# Side-chain edits in a minibinder against peptidase S51 dipeptidase E

The starting design is a 65-residue minibinder that the model cannot place reliably on its target, peptidase S51 dipeptidase E. Every binding outcome here comes from scoring interfaces in predicted structures, so neither structures nor outcomes are measured.

Target sequence: MTKLVLLSDLPFQPNEELNQRILELLGHDKPSIGYIPSCSDPERKYFEHTVRYYNQLGIENIHYYDLDLEYDPSMFEQILAADAIHLSGGNTFYFLHLLQRRNVQDLLRSYVQEGGMLIGVSAGSILTTPTIEIAGYGKDADENHVGLQDKRALGLVDFDFAPHWDGEEDSLDSLRGYADTVGAKVYACQDGDGIVIDGKVIELYGDVRLIDPRRRGI

Starting design: MEYIDFTDREEARRFIRFLNDNIDDAESIVRYIKEPPPDGGSSDYSVPRFETSEEDYEYYKSLRK

Modelled complex:
């Protein structure tokens, strides 16, 4: 049973149904969240922003696990016991580089296969897909500063995810070009919206747009 | 493509569980529409309206006997 939540940004408001669904999947009163940042956050600025989001949902048990400058390999016993693992936003190429460097992609895949829940935000959502190629596409592309060559990601779904869609039809034309070139379905997602997967069914929360290169046009 | 107006959130969750138990792949897409139900249902619940295939919907209806 696969449990995934793919977010564009943290949905502080207004998507109450999305947040309620996340709470349902977590399954009990005091769930634990293992937070993995895309890069070290020594002042915990981004971590504390994420903690505020979960606190608004009544979740207080959130723990920071660094794959970068504060890396401690003993952390995996604790994080694999969490009710969900949260993959932060940031630079997608650097984040995947860290997953490769620490050999954690298979650990995350096994975690999900064994009933663990992944919650991705922006870059973290892209990591759940087959490749991160989309992160380097378009005007808002992440920079591949580390020169990452192998862009294969977790591959937990069969589509690509485009966060931060501005809601404009013209932006979808650019993504259609990408989808046609790579031969992949793309879900374009605005901030505050998201995709929930609990098994095989894809649940869309908000105006999440599917671009399917096998089904042209309208 | 069928639009389903569920009575409440629990019915929608049963439908999603039914699809997960009875489909072989992730072809079914369920979209939540945030608008309140047009028939004046309970204001305490946003009744989800889903886009789904006619085949999946007919399977679900066959189990409601």
């Amino acid at each position: 049973m696969t449990k995934l939540v793919l977010l564009s940004d943290l949905p502080f408001q207004p998507n109450e149904e999305l947040n309620q669904r996340i709470l349902e999947l977590l399954g009990h009163d005091k769930p634990s969240i293992g937070y993995i940042p895309s890069c070290s956050d020594p002042e915990r600025k981004y971590f504390e922003h994420t903690v505020r989001y979960y606190n608004q949902l009544g979740i207080e048990n959130i723990h920071y696990y660094d794959l970068d400058l504060e890396y401690d390999p003993s952390m995996f016993e604790q994080i694999l016991a969490a009710d969900a693992i949260h993959l932060s936003g940031g630079n997608t190429f650097y984040f995947l580089h860290l997953l490769q460097r620490r050999n954690v992609q298979d650990l995350l895949r096994s975690y999900v296969q064994e009933g663990g829940m992944l919650i991705g935000v922006s870059a973290g959502s892209i990591l759940t897909t087959p490749t991160i190629e989309i992160a380097g596409y378009g005007k808002d592309a992440d920079e591949n500063h580390v020169g990452l060559q192998d862009k294969r990601a977790l591959g937990l779904v069969d589509f690509d995810f485009a966060p931060h869609w501005d809601g404009e039809e013209d932006s979808l034309d650019s993504l259609r070009g990408y989808a046609d070139t790579v031969g992949a379905k793309v879900y374009a997602c605005q901030d505050g919206d998201g995709i929930v997967i609990d098994g095989k069914v894809i649940e869309l929360y908000g105006d999440v747009r599917l671009i399917d290169p096998r089904r042209r046009g309208i | 493509m069928e639009y389903i107006d569920f009575t409440d959130r629990e019915e929608a969750r049963r439908f999603i569980r039914f699809l997960n138990d009875n489909i072989d792949d992730a072809e079914s897409i369920v979209r939540y529409i945030k608008e309140p139900p047009p028939d004046g249902g309970s204001s305490d619940y946003s009744v989800p309206r889903f886009e789904t295939s006619e085949e999946d919907y007919e399977y679900y209806k066959s189990l409601r006997k």

Each variant is built from, and compared with, the incumbent, meaning the best design so far. Residues belong to the binder unless identified as the target's.

## L19I and Y32R

L19I in helix 1 and Y32R in strand 2 together lower predicted affinity. One edit moves a hydrophobic branch point and the other replaces an aromatic ring with a positive charge. Neither design has a dependable pose, so contacts cannot explain the difference. The starting design remains the incumbent.

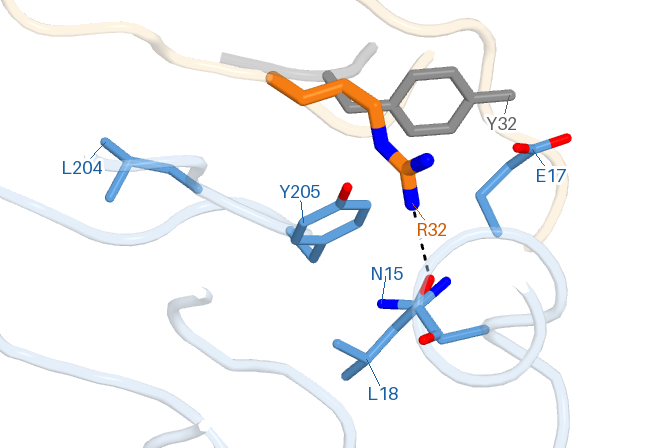
Y32R near target E17, L204 and Y205, with the old side chain gray, the new one orange and target residues blue. Throughout, dashed lines are the polar contacts of just the one model drawn; the text counts only contacts that most of the models share.

## D25I, S28V and P48W

With D25I in a loop, S28V in strand 2 and P48W in strand 3, predicted affinity is much higher. The binder now adopts a defined pose. V28 rests against target V201 and forms a main-chain hydrogen bond with target I202, pairing strand 2 with a target strand. W48 lies against target E17, while I25 only grazes target K200.

Valine favors strand geometry and suits a hydrophobic neighbor, which may help, but no edit is tested alone. All three carry forward.

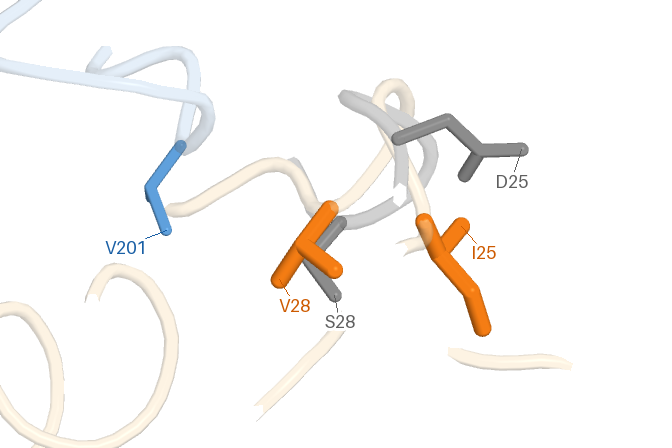
S28V and D25I, shown with target V201.

## I29L and R31Q

Predicted affinity falls when strand 2 takes I29L and R31Q. I29 contacts target L204, and L29 reaches target Y187 and I202 as well. However, R31 leans on target L204 and hydrogen-bonds to the backbone of target G206 and V208, whereas Q31 merely brushes them. N20 also loses its contacts with target G199 and V201. These losses plausibly outweigh leucine's wider reach, and the incumbent stays.

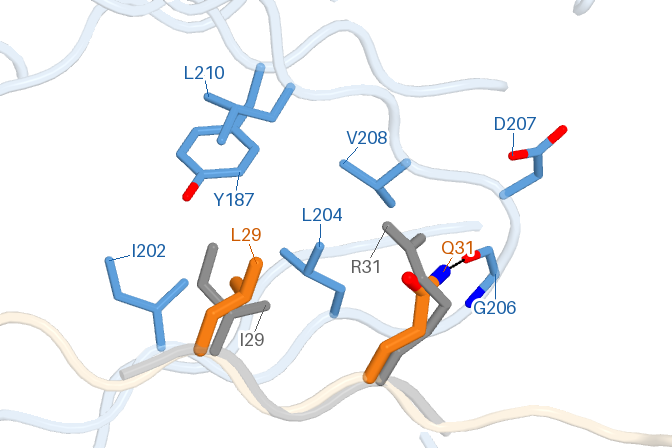
I29L and R31Q among target Y187, I202, L204, G206 and V208.

## A26D and E27T

The loop edits A26D and E27T raise predicted affinity. E27 has mixed surroundings, forming salt bridges with target K185 and R214 but lying near the like charges of target D158 and D212. The small, neutral T27 instead settles against target I202. D26 makes marginal contact with target K200, where alanine has no stable partner.

V28 gains a main-chain bond to target K200 and V30 meets target E203, although N20 and V30 lose contact with target V201. Longer strand pairing may be worth more than the salt bridges. Both edits are kept.

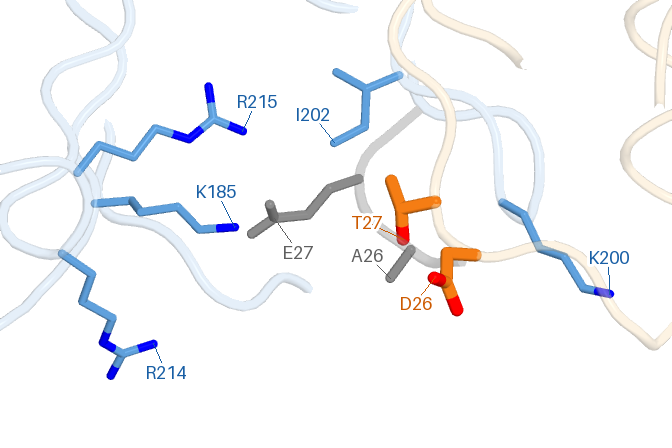
E27T and A26D with target K185, K200, I202 and R214.

## R9H, R13N and I16F

The helix 1 variant R9H, R13N and I16F has much lower predicted affinity. In the incumbent, both arginines form salt bridges with target E17, and R13 also pairs with target E24 despite the nearby positive charge of target R21. H9 and N13 preserve none of these bridges. I16 fits against target V201 and E203, but the bulkier F16 scarcely reaches the valine. Lost charge pairing and poorer packing probably both contribute, and the edits are dropped.

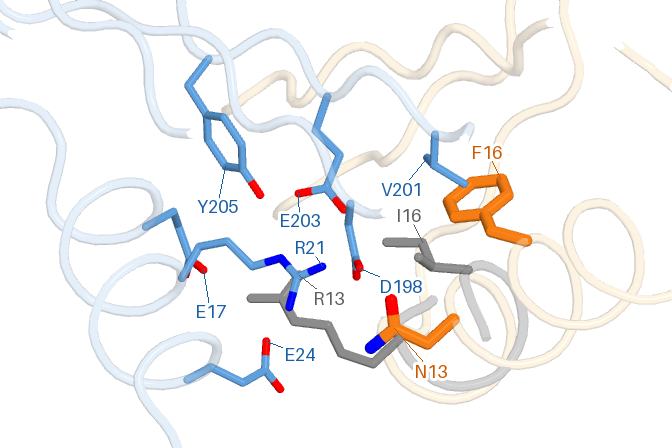
R13N and I16F facing target E17, R21, E24, V201 and E203.

## D26W and Y32V

Combining D26W in the loop with Y32V in strand 2 lowers predicted affinity sharply. W26, like aspartate, only skims target K200. V32 retains tyrosine's contacts with target E17, L204 and Y205 and adds a main-chain bond to target G206.

These local contacts do not explain so large a drop. Elsewhere, R13 loses its salt bridge to target E17 and L19 leaves target V201, which may indicate a less well seated helix. The incumbent stands.

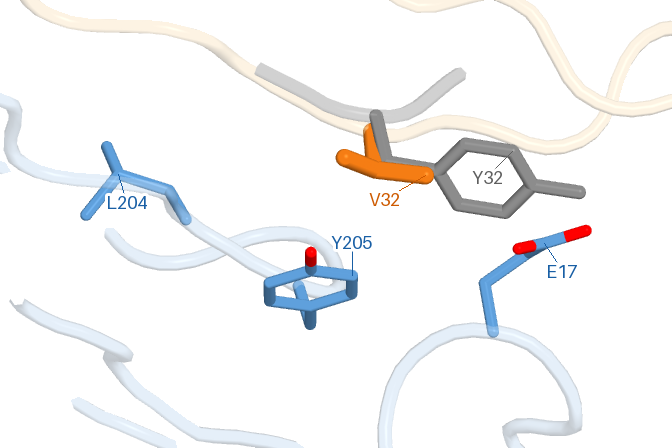
Y32V beside target E17, L204 and Y205.

## R13Y, V30D and Y32R

R13Y in helix 1, with V30D and Y32R in strand 2, gives far lower predicted affinity. The variant can no longer be placed with confidence. Tyrosine cannot reproduce the salt bridges of R13. Aspartate, a poor strand former, replaces a valine that pairs with the backbone of target I202 and L204 and touches the acidic target E203. Charge repulsion there is plausible, but the effects cannot be separated. None of the edits is retained.

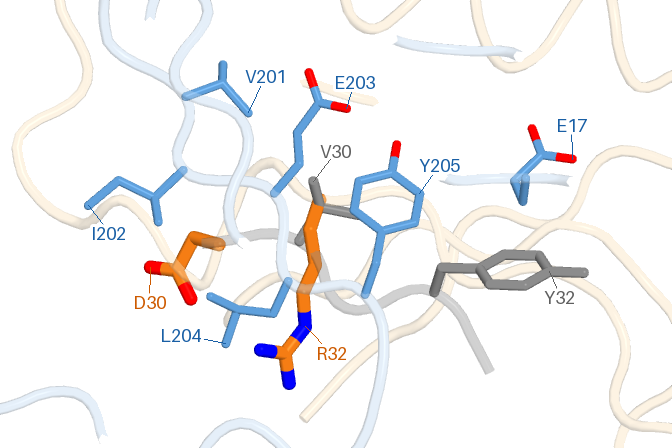
Y32R and V30D laid onto the incumbent's pose, with target E17, I202, E203, L204 and Y205.

## L19I and E51Y

Predicted affinity is higher with L19I in helix 1 and E51Y in a loop. L19 contacts only target V201. I19 keeps that contact, lies against target K200 and hydrogen-bonds to it through the binder backbone. The backbone of I25 also gains a bond to that lysine, while I16 loses contact with target E203 and R31 with target L204.

Position 51 has no consistent partner before or after, so L19I is the likelier contributor, though it is not isolated. Both edits enter the incumbent.

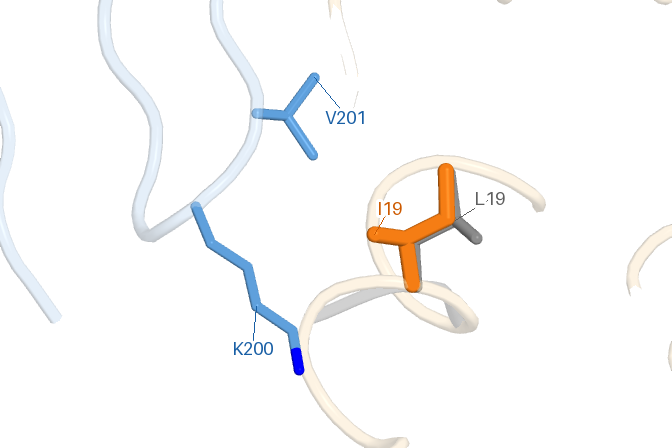
L19I with target K200 and V201.

## I19M and I29E

I19M in helix 1 and I29E in strand 2 reduce predicted affinity. M19 keeps the backbone bond to target K200 but loses isoleucine's packing against target K200 and V201. E29 still touches target L204 and adds a hydrogen bond to target Y187. That bond may not repay the lost packing and the cost of placing a charge beside leucine. The incumbent is unchanged.

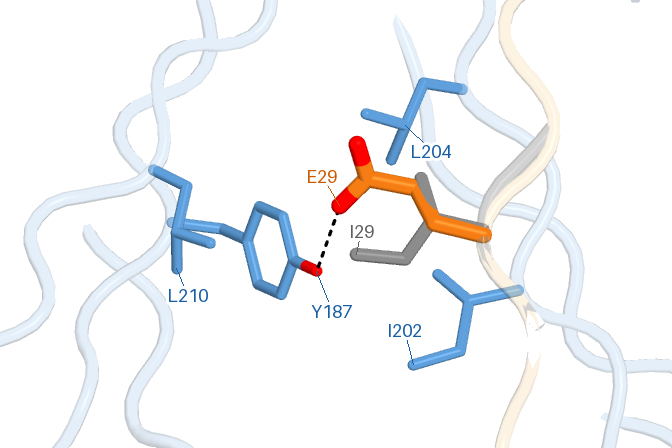
I29E among target Y187, I202, L204 and L210.

## I23L and Y32P

Lower predicted affinity follows from the loop edit I23L and the strand edit Y32P. L23 turns a glancing contact with target K200 into a backbone hydrogen bond. P32 still meets target Y205 but loses target E17 and the main-chain bond to target L204, consistent with proline's lack of an amide hydrogen. R13 also loses its bridge to target E17, and I19 its hold on target K200. Interrupted strand pairing is a likely factor, and the variant is set aside.

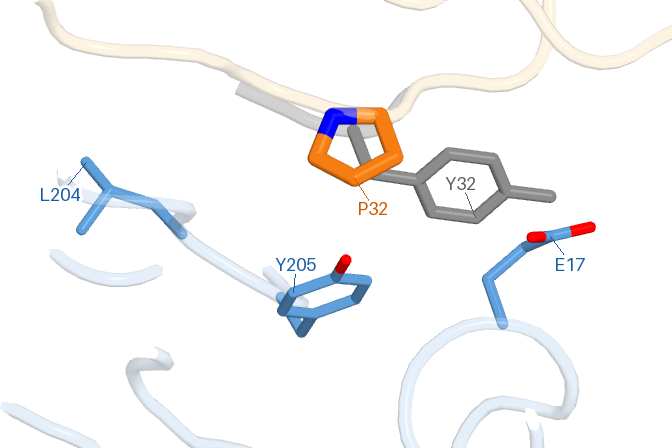
Y32P next to target E17, L204 and Y205.

## R13P and Y32R

When R13P in helix 1 accompanies Y32R in strand 2, predicted affinity is much lower. R32 preserves tyrosine's contacts and adds a salt bridge with target E17. P13, however, gives up the bridges to target E17 and E24 and may distort the helix. W48 separates from target E17 too. The contacts point more toward R13P, without clearing Y32R, and neither is adopted.

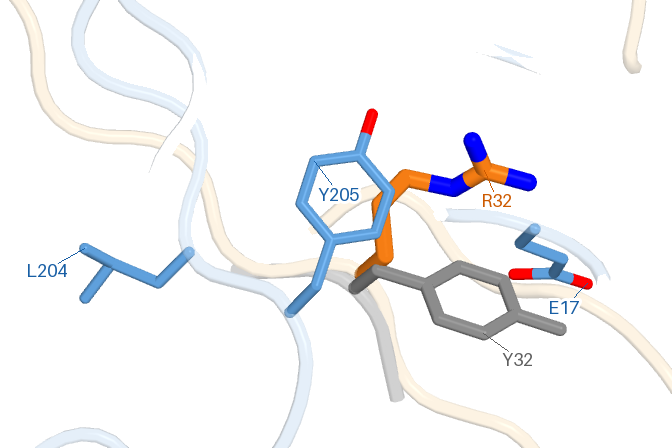
Y32R with target E17, L204 and Y205.

## N22D and I29R

N22D in a loop and I29R in strand 2 bring a large fall in predicted affinity. D22 loses the backbone bond that N22 makes to target K200. R29 gives up isoleucine's contact with target L204 and only brushes target Y187, I202 and L210, a largely hydrophobic patch that probably suits a charge poorly. I19 also detaches from target K200 and V201. New salt bridges from R9 and R13 apparently do not compensate, so the incumbent remains.

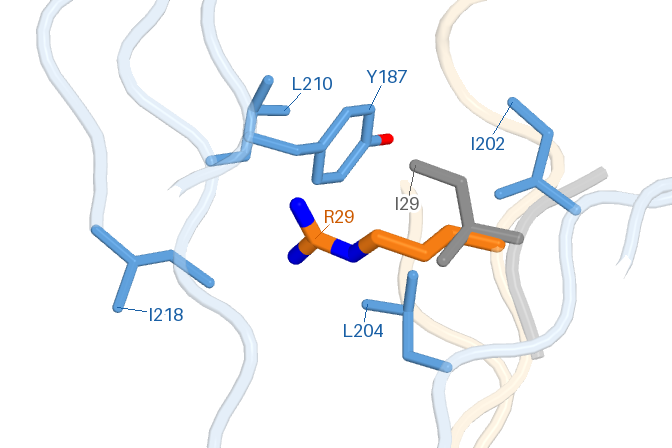
I29R near target Y187, I202, L204 and L210.

## R31Q, G41S and S43G

Predicted affinity is essentially unchanged by R31Q in strand 2 with the loop edits G41S and S43G. R31 hydrogen-bonds to the backbone of target G206 and V208, and Q31 to that of target L204 and G206. This suggests that a neutral donor can serve here when its bonds form. Neither loop position engages the target steadily in either design. The edits are not carried forward.

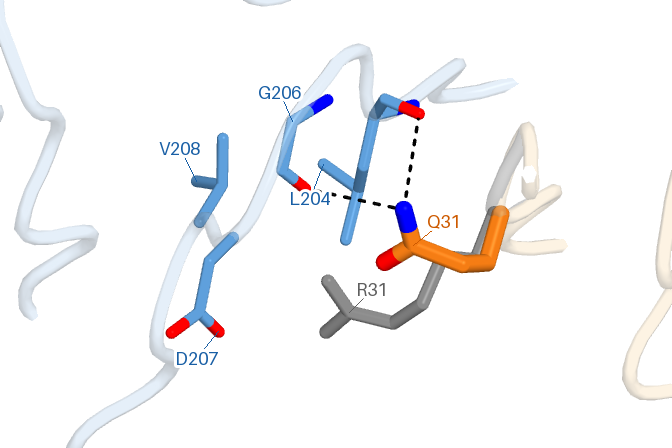
R31Q alongside target L204, G206, D207 and V208.

## V30I and R31K

The conservative strand 2 edits V30I and R31K yield lower predicted affinity. I30 maintains the main-chain pairing, with its side chain touching target V201 instead of target E203. K31 rests on target L204 but lacks arginine's bonds to target G206 and V208. Positive charge alone therefore seems insufficient at position 31, although the larger I30 may share responsibility. The incumbent holds.

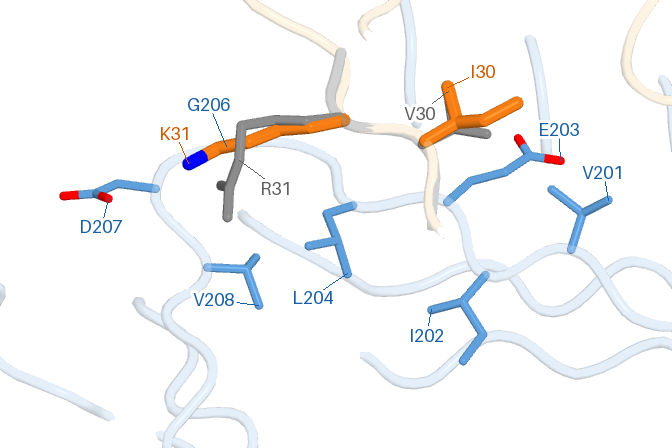
V30I and R31K with target V201, E203, L204, G206 and V208.

## N20L and R31G

With N20L in helix 1 and R31G in strand 2, predicted affinity drops steeply. N20 touches target M1 and hydrogen-bonds to the backbone of target D198 and K200, whereas L20 offers only packing against target K200 and V201. G31 has no side chain to bond with the target loop. R13 and I16 lose contacts as well, while R9, V28 and I29 gain some. Added packing appears a poor substitute for polar anchors at both ends of the target strand, and the variant is discarded.

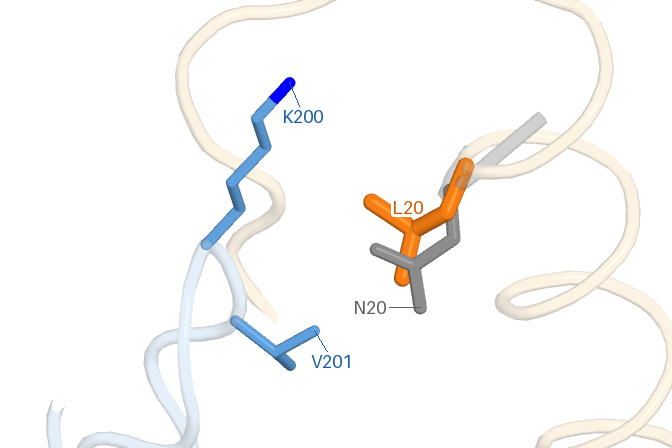
N20L with target K200 and V201, the incumbent binder laid onto the variant's pose.

## R9H, V30E and Y32K

R9H in helix 1, together with V30E and Y32K in strand 2, leaves predicted affinity far lower. No reliable pose remains, so explanations rest on the incumbent's contacts. Histidine probably forfeits the R9 salt bridge with target E17, E30 would put a negative charge beside target E203, and K32 removes the ring that meets target Y205. The incumbent is retained.

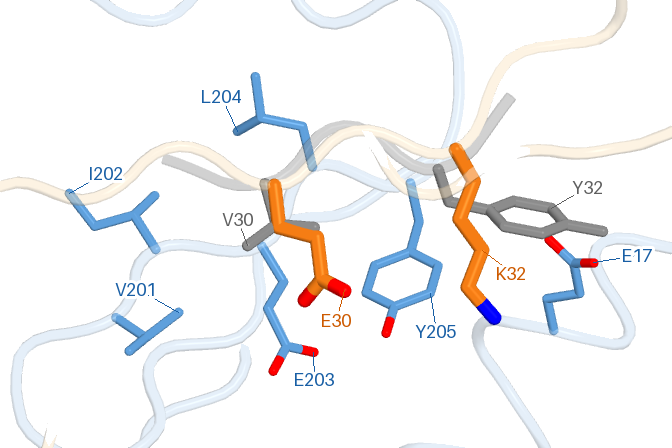
Y32K and V30E with target E17, I202, E203, L204 and Y205.

## The final design and what the target favors

The best design overall is the L19I and E51Y variant, which also carries D25I, A26D, E27T, S28V and P48W. Its predicted affinity is much higher than that of the starting design, and its interface is modelled with confidence.

Final design: MEYIDFTDREEARRFIRFINDNIDIDTVIVRYIKEPPPDGGSSDYSVWRFYTSEEDYEYYKSLRK

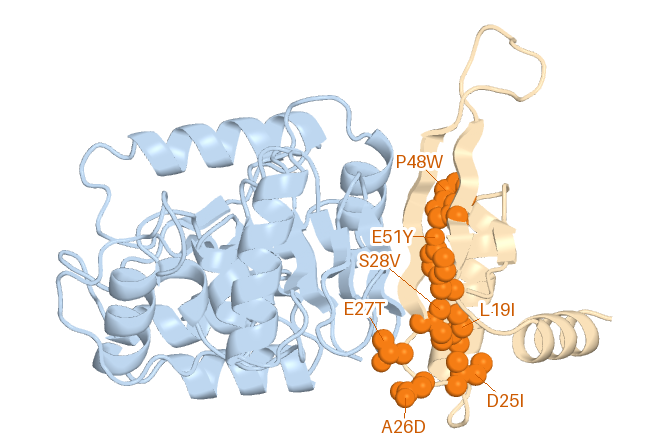
The whole final complex, with the target pale blue, the binder pale orange and side chains that differ from the start as orange spheres.

The predictions favor a binder strand whose backbone pairs with target K200, I202 and L204 through V28, V30 and Y32. Uncharged, β-branched side chains suit positions 27 to 30. Position 31 appears to need a hydrogen-bond donor that reaches the backbone around target G206, with arginine serving and glutamine comparable in one setting. The best design has aromatics at 32 and 48, both against target E17, with Y32 also meeting target Y205.

On helix 1, the predictions favor arginines at 9 and 13 facing the acidic patch of target E17 and E24, isoleucines at 16 and 19 against target V201, and asparagine at 20 bonding to the target backbone. The backbones of I19, N22 and I25 hold target K200.

They disfavor charges at 29 or 30, proline at 13 or 32, and loss of the helix arginines or the hydrogen bonds from 20 and 31. Every variant replacing Y32 also has lower predicted affinity. Because all edits come in combinations, these single-position preferences remain inferences.